Student: The target is Gem-associated protein 6: MSEWMKKGPLEWQDYIYKEVRVTASEKNEYKGWVLTTDPVSANIVLVNFLEDDSVSITGIMGHAVQTVEAVSEGDHTVREKLMDLFMSGDCKAYSHEDLEKKKSSLKKWLEKNHIPITEEGDSKRTLCVAGVLTIDPPYGPENCSSSNEIILSRVQDLIQGHLAASQ

The starting design is an 83-residue minibinder: SPRLRIRIIKPDGSVEEYDLALTYPPYRRFLKLNRNRRLGRRYLARVFPDEELARKVFEALKRAHHYKITRKGKEITVTITLP

Modelled complex:
């Protein structure tokens, strides 16, 4: 078990928004900004911003990670660019006010259906169900993520019902 | 209009490539693949035109040590390198 795998989710979180050098299996090396880590798999997601405004995102599987070294911290500009990567193309079609309305409406709908909801993440934009499912802007069924396939299907069905009722 | 390209690089260096019309912004889903393989399968089934391609990509992700997503404008390329 690598030193990386021996750490826990709280220690992995400390790397978010830092520039790191990752040594992986088969002598692979990666450098980039940590966008996120997975608390279950220990996977690391790195971002590199290229000269032509393109973006390279590298997901490194936790079992392949050997070492992770923080080499710098992100400034305000880098943090904003990384946060912008969480916005979908569909999300950019909505104003901030529209997204807040969508979030509040869906939260109220899910609470009426006895689904416990918290607001999490930067600016409280992510809805979280009991720590096992997340719903990101623009809060459609395709914006749900969960390790539990049963709750994922149930919440996606509830969202679809909400969208249909809002017609 | 957005495009999604999937590249699976086999151990012998050969490349399986699929070029798809993009119906969803799939790179955000690949950002979340690190949470759960089941989520990856369901997500991929919603992105791909047939279930067999979605299954093939999901199985490749299970074997891979890493994956890369390159976004250039509205063009998204996902590269999965098999060990």
């Amino acid at each position: 078990m690598s030193e990386w795998m021996k750490k826990g989710p709280l220690e992995w979180q400390d790397y978010i928004y830092k520039e790191v050098r990752v040594t992986a299996s088969e002598k692979n090396e990666y450098k980039g900004w940590v966008l996120t880590t997975d608390p279950v798999s220990a996977n690391i997601v790195l971002v590199n911003f290229l000269e032509d405004d393109s973006v390279s995102i590298t997901g490194i599987m936790g079992h392949a990670v050997q070492t992770v070294e923080a080499v710098s911290e992100g400034d305000h500009t880098v943090r904003e660019k990384l946060m912008d990567l969480f916005m979908s193309g569909d999300c950019k079609a909505y104003s901030h006010e529209d997204l807040e309305k969508k979030k509040s409406s869906l939260k109220k709908w899910l609470e009426k259906n006895h689904i416990p909801i918290t607001e999490e993440g930067d600016s409280k934009r992510t809805l979280c169900v009991a720590g096992v499912l997340t719903i990101d802007p623009p809060y459609g069924p395709e914006n749900c993520s969960s390790s539990n396939e049963i709750i994922l299907s149930r919440v996606q069905d509830l969202i679809q019902g909400h969208l249909a009722a809002s017609q | 209009s957005p495009r999604l390209r999937i590249r699976i690089i086999k151990p012998d260096g050969s490349v399986e490539e699929y070029d798809l019309a993009l119906t969803y912004p799939p790179y955000r889903r690949f950002l979340k693949l690190n949470r759960n393989r089941r989520l990856g399968r369901r997500y991929l089934a919603r992105v791909f035109p047939d279930e067999e391609l979605a299954r093939k990509v999901f199985e490749a992700l299970k074997r891979a040590h890493h994956y890369k997503i390159t976004r250039k404008g509205k063009e998204i390329t996902v590269t999965i390198t098999l060990p």

Where do they meet?

Tutor: The binder's third strand pairs, backbone to backbone, with target Val55, Ile57, Gly59 and Met61. Its first helix reaches the target loop around Phe86, as well as Asp136 and Ser145. All structures and binding outcomes here are computed, with nothing measured.

Student: Would N34L/R46M make it better or worse at binding?

Tutor: Neither, by prediction. In the binder's first helix, Asn34 rests against target Asn43, while Leu34 finds no lasting partner. In its second helix, Arg46 grazes target Pro141, while Met46 lies against Gly131 and Val132. The pose shifts, and the loss and gain may cancel. The start remains our baseline.

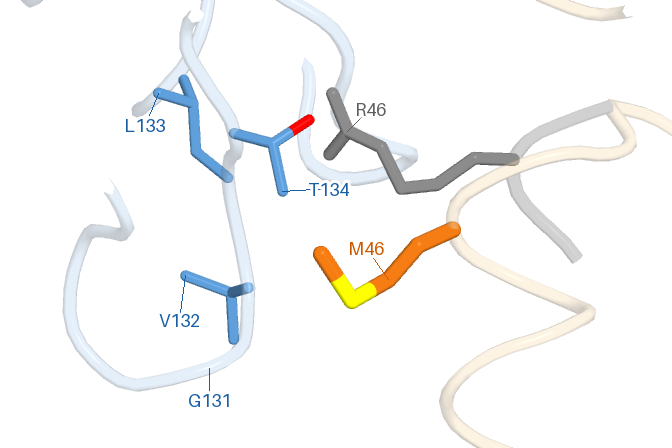
R46M near target Gly131 and Val132, with the old binder overlaid on the new pose, the old side chain gray, the new one orange and target residues blue. Only one of the repeated predictions is pictured each time, with dashes for its possible hydrogen bonds; the text follows the consensus of the predictions, so the two can differ.

Student: Any binding benefit from N34V/R71V?

Tutor: Yes, a large predicted benefit. Binder Val34 leaves target Asn43 and brushes Val45 and Ile57, while Val71 keeps the backbone hydrogen bond to target Val55. As the pose shifts, binder Arg37 gains a hydrogen bond to target Thr36 and contact with Asp38 and Pro39. Valine suits strands and nonpolar neighbours, which may help, but neither replacement can be credited alone. This becomes the baseline.

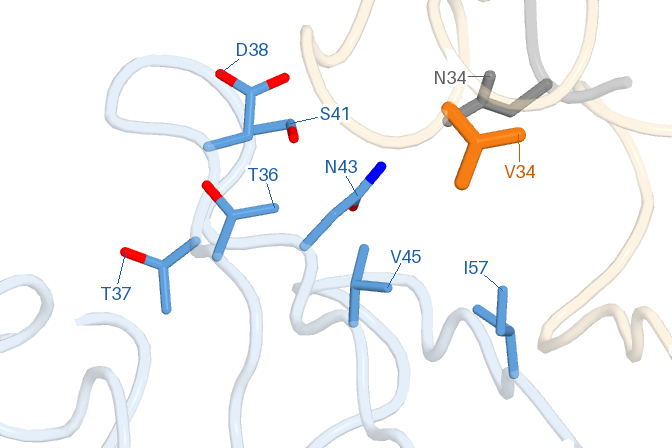
N34V with target Asn43, Val45 and Ile57.

Student: Where does Y24F/K32R belong: stronger binder, weaker binder or no change?

Tutor: No change is predicted. In the first helix, Phe24 grazes target Glu142, where tyrosine has no stable contact. Arg32 lacks lysine's salt bridge to target Asp136 and only skims Phe86 and Ser88 in a shifted pose. That bridge seems dispensable. The baseline stays.

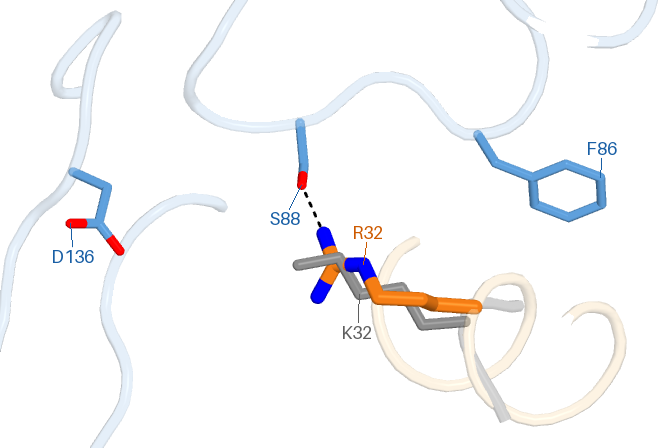
K32R with target Phe86, Ser88 and Asp136.

Student: Up, down or flat: how does L31Q/I69M affect binding?

Tutor: Down, in the model. Binder Leu31 sits against target Phe86, a contact the polar Gln31 loses. Met69 keeps the backbone bond to target Ile57 and adds packing there, but the pose moves and binder Arg37 loses its bond to target Thr36. Removing a nonpolar partner from the aromatic ring is a plausible cause. Neither replacement is kept.

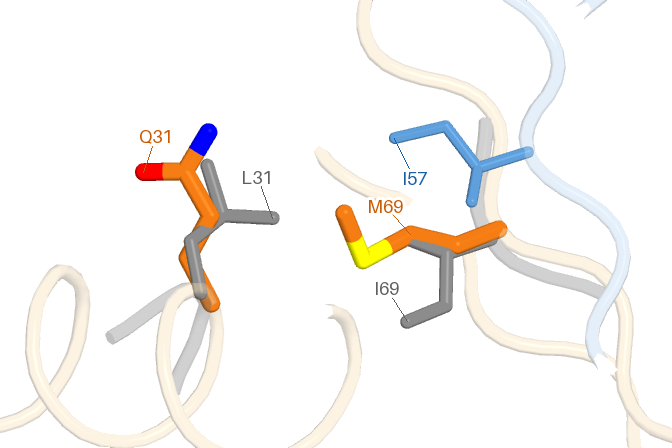
I69M and L31Q with target Ile57, the old binder overlaid on the new pose.

Student: Does R29Q/K68Y improve recognition of the target?

Tutor: No, predicted recognition worsens. Gln29 meets target Ser145, where the baseline's arginine has no steady partner, and Tyr68 lies against target Thr58, which lysine only brushes. Yet the binder shifts, and its Arg37 and His65 lose hydrogen bonds to target Thr36 and Ser25. The local gains may cost it a better overall fit, and the baseline stands.

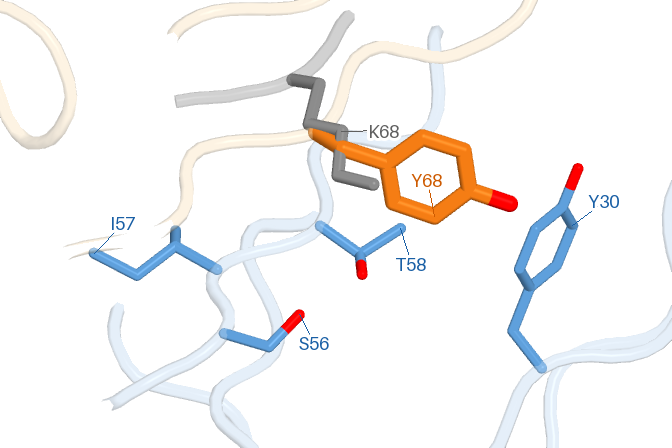
K68Y with target Tyr30, Ser56, Ile57 and Thr58.

Student: Would P49G/T70I make binding worse or better?

Tutor: Better, as modelled. Binder loop position 49 has no stable target contact either way. On the pairing strand, Thr70 grazes target Val55, whereas Ile70 settles against Ser56, and binder Val34 now packs against target Ile57. Isoleucine keeps threonine's strand-friendly branching and adds nonpolar surface, a likely contribution, though glycine could act indirectly. Both enter the baseline.

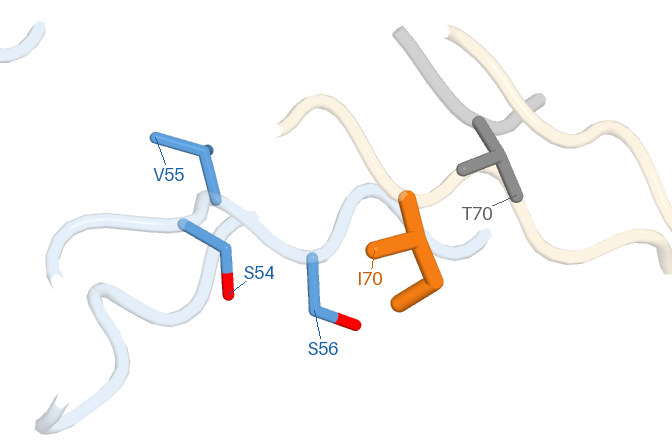
T70I with target Ser54, Val55 and Ser56.

Student: Is there any benefit from P25Y/I69V?

Tutor: None. It's a predicted liability, so it is dropped. Neither proline nor tyrosine at binder position 25 holds a target contact, and Val69 preserves the backbone bond to target Ile57. Binder Arg37 gains a salt bridge to target Asp38, while binder Leu61 loses contact with target Met61. The contacts at the replaced positions don't explain the decline.

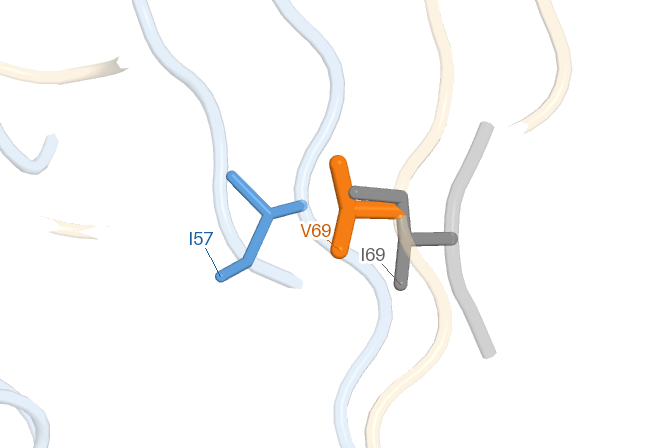
I69V beside target Ile57.

Student: Sort A64I/I69H: stronger, weaker or unchanged?

Tutor: Far weaker, by prediction. In the baseline, binder Ala64 skims target Met61 and His63, and Ile69 pairs with target Ile57. The variant cannot be placed reliably, so its contacts are unknown. Extra bulk in the loop or a polar ring on the strand might interfere, but that is conjecture. The baseline holds.

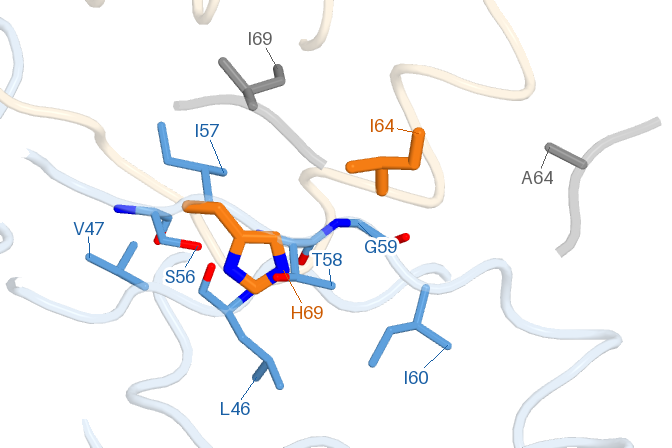
A64I and I69H overlaid on the earlier design's pose, near target Ser56 through Ile60.

Student: Is binding up, down or flat with L61V/I69A?

Tutor: Flat, as computed. Val61, in the binder's third helix, still meets target Met61, and Ala69 keeps the backbone bond to target Ile57. The pose shifts, trading binder Leu31's contact with target Phe86 for others, including a bond from binder Arg35 to target Leu85's backbone. A large side chain at 69 seems unnecessary in this pairing. The baseline is unchanged.

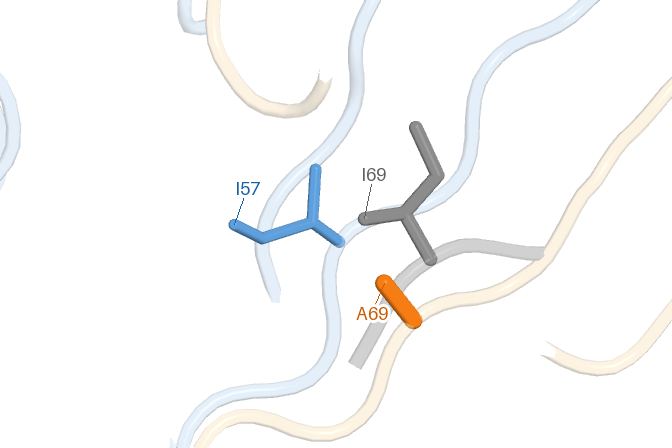
I69A beside target Ile57.

Student: Does H65E/K68E confer better recognition?

Tutor: No, modelled recognition is unaffected. Glu65 loses histidine's hydrogen bond to target Ser25 but keeps the backbone bond to Met61 and contact with Ala64. Glu68, like lysine, only brushes the target strand. Elsewhere, binder His66 gains a bond to target Tyr30, while binder Leu61 leaves target Met61. The acids appear tolerated, perhaps because backbone pairing survives, but aren't carried forward.

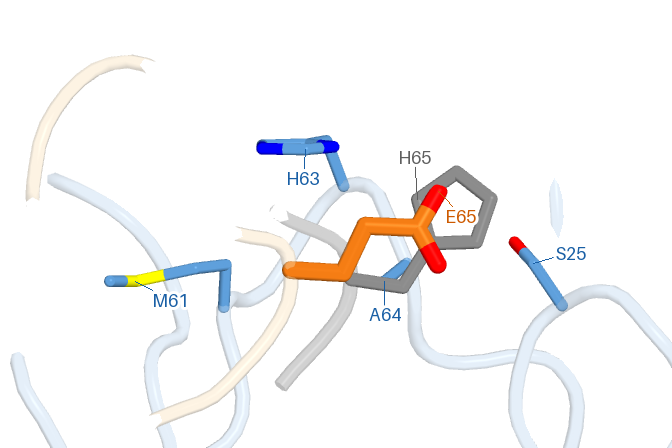
H65E with target Ser25, Met61, His63 and Ala64.

Student: Hypothetically, would L61T/I70T bind better or worse?

Tutor: Far worse, the prediction says. Thr61 only grazes target Met61, and Thr70 gives up isoleucine's packing against target Ser56. The pose shifts, and binder Leu31 and Val34 lose their hold on target Phe86 and Ile57. Smaller, more polar side chains probably fill these sites poorly, consistent with the earlier variant containing T70I. Leucine and isoleucine stay.

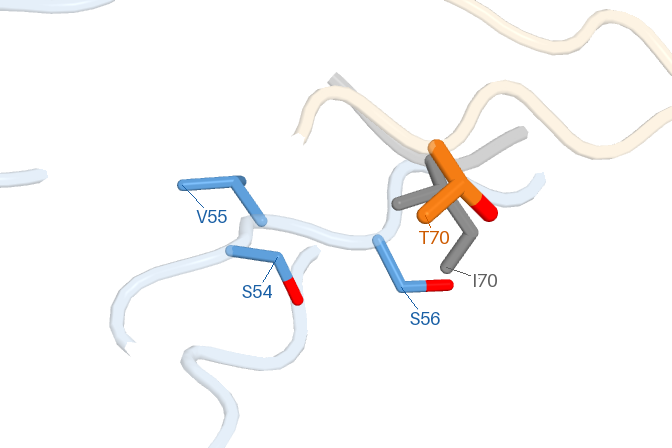
I70T with target Ser54, Val55 and Ser56.

Student: Does R35W/K72T bring any benefit?

Tutor: None; it is expected to hurt binding. Trp35 keeps arginine's contact with target Phe86 and adds Thr36 and Val45. Thr72 hydrogen-bonds to target Ser54 but forfeits lysine's salt bridge to Asp52. In the shifted pose, binder Leu31, Val34 and Leu61 all lose their packing. The bulky ring, the missing charges or both could be responsible. The baseline stays.

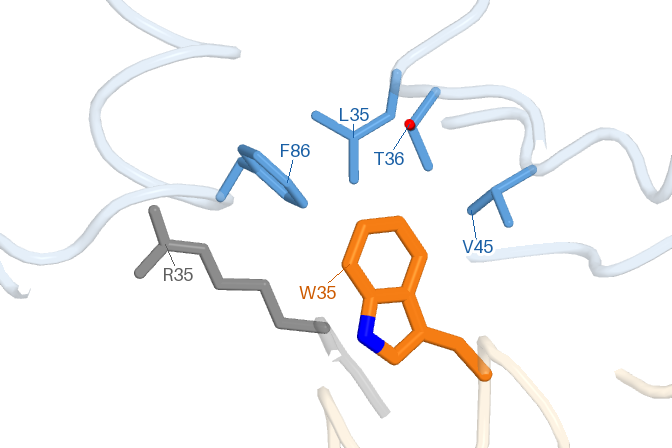
R35W with target Leu35, Thr36, Val45 and Phe86, the old binder overlaid on the new pose.

Student: Which bin for K32R/R37A: stronger, weaker or no change?

Tutor: A stronger binder, as predicted. Lys32 only skims target Asn143, while Arg32 hydrogen-bonds to the backbone of Glu142. Ala37 gives up arginine's bonds to target Thr36 and Thr37. Meanwhile, binder Arg35 gains bonds to the backbone of target Leu82 and Leu85, and binder Val71 reaches target Phe86. A smaller residue at 37 may let the neighbouring helix settle. The pair joins the baseline.

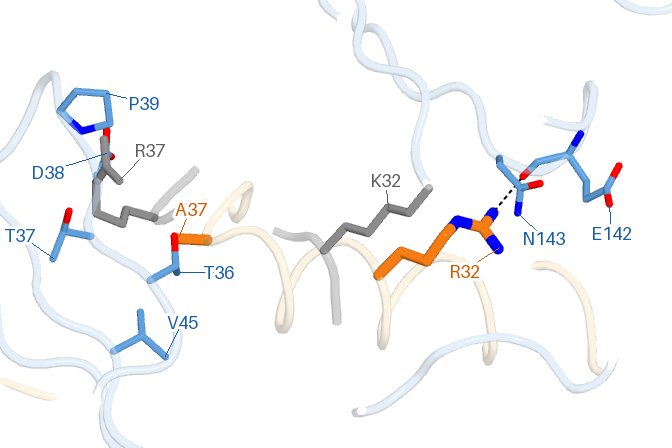
R37A and K32R with target Thr36, Thr37, Asp38, Glu142 and Asn143.

Student: Up, down or flat for R32T/H65E?

Tutor: Flat, in the model. Thr32 loses the bond to target Glu142 and brushes Asp136 and Ser145. Glu65 retains histidine's contacts, this time including target Ser25. Binder Arg28 gains a bond to target Phe86's backbone, possibly compensating, so the Arg32 bond doesn't look essential. The baseline remains.

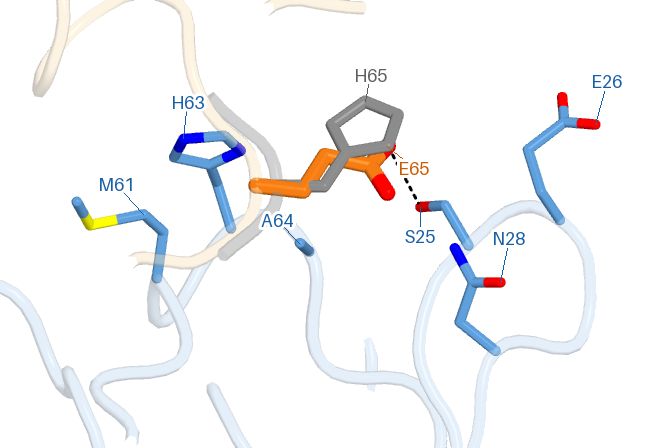
H65E with target Ser25, Glu26, Met61 and Ala64.

Student: Is the target recognized better with K68Q/V71E?

Tutor: No, predicted recognition worsens sharply. Gln68 turns a glancing contact into a hydrogen bond with target Ser56. Glu71 keeps the backbone bond to target Val55 but loses valine's packing against Phe86, and binder Leu31 and Val34 lose their packing too. A charge beside that nonpolar patch is the likely problem, though it isn't tested alone. Neither is kept.

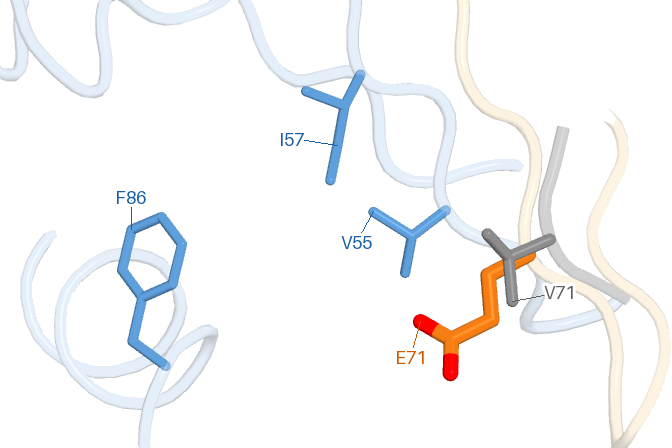
V71E with target Val55, Ile57 and Phe86.

Student: Would Y67I/K68Y leave binding better or worse?

Tutor: Much worse, as computed. Ile67 keeps tyrosine's backbone bond to target Gly59 and its contact with Gly59 and Met61, while Tyr68 adds a bond to target Ser56. However, binder Arg35 loses its bonds to target Leu82 and Leu85, and binder His65 its bond to target Ser25. A flat ring may cover glycine better than isoleucine can, but the local contacts don't establish a cause. The baseline stands.

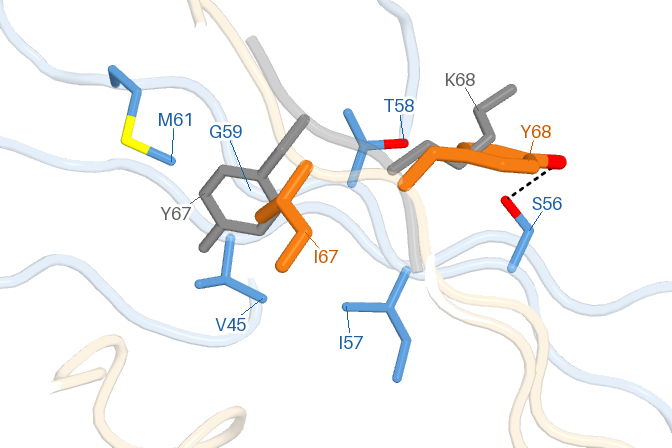
Y67I and K68Y with target Ser56, Thr58, Gly59 and Met61.

Student: Which design is best overall?

Tutor: The one combining N34V/R71V, P49G/T70I and K32R/R37A: SPRLRIRIIKPDGSVEEYDLALTYPPYRRFLRLVRNARLGRRYLARVFGDEELARKVFEALKRAHHYKIIVKGKEITVTITLP

Its predicted binding is far better than the start's, and its interface is modelled with confidence.

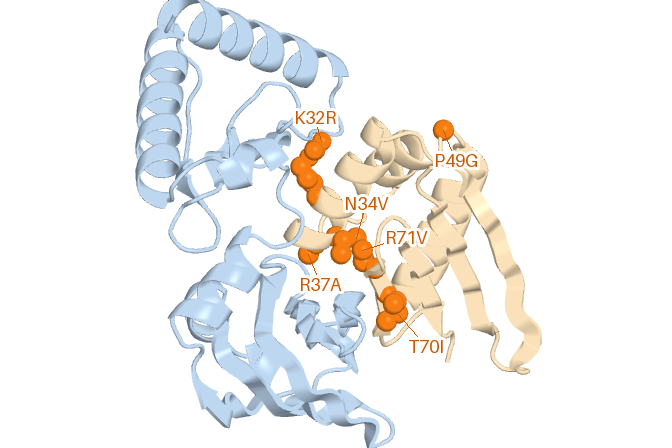
The final complex, with the target pale blue, the binder pale orange and side chains that differ from the start as orange spheres.

Student: What does this target want from a binder?

Tutor: The predictions favor backbone pairing from binder positions 65, 67, 69 and 71 to target Met61, Gly59, Ile57 and Val55, surrounded by nonpolar packing. Binder Leu31 and Val71 cover target Phe86, Val34 meets target Ile57, Ile70 meets target Ser56, and Leu61 and Tyr67 meet target Met61. They also favor keeping two basic side chains: binder Arg35, bonded to the target backbone at Leu82, Met83 and Leu85, and binder Lys72, paired with target Asp52.

Binder positions 32 and 65 appear more forgiving. Isoleucine is the best-supported choice at 69, although alanine is tolerated alongside Val61. The predictions disfavor variants with polar residues at 31, 61, 70 or 71, tryptophan at 35 or isoleucine at 67, though each of these lessons rests on paired replacements. Above all, they favor preserving the packing around target Phe86 and Ile57 over adding a single new contact.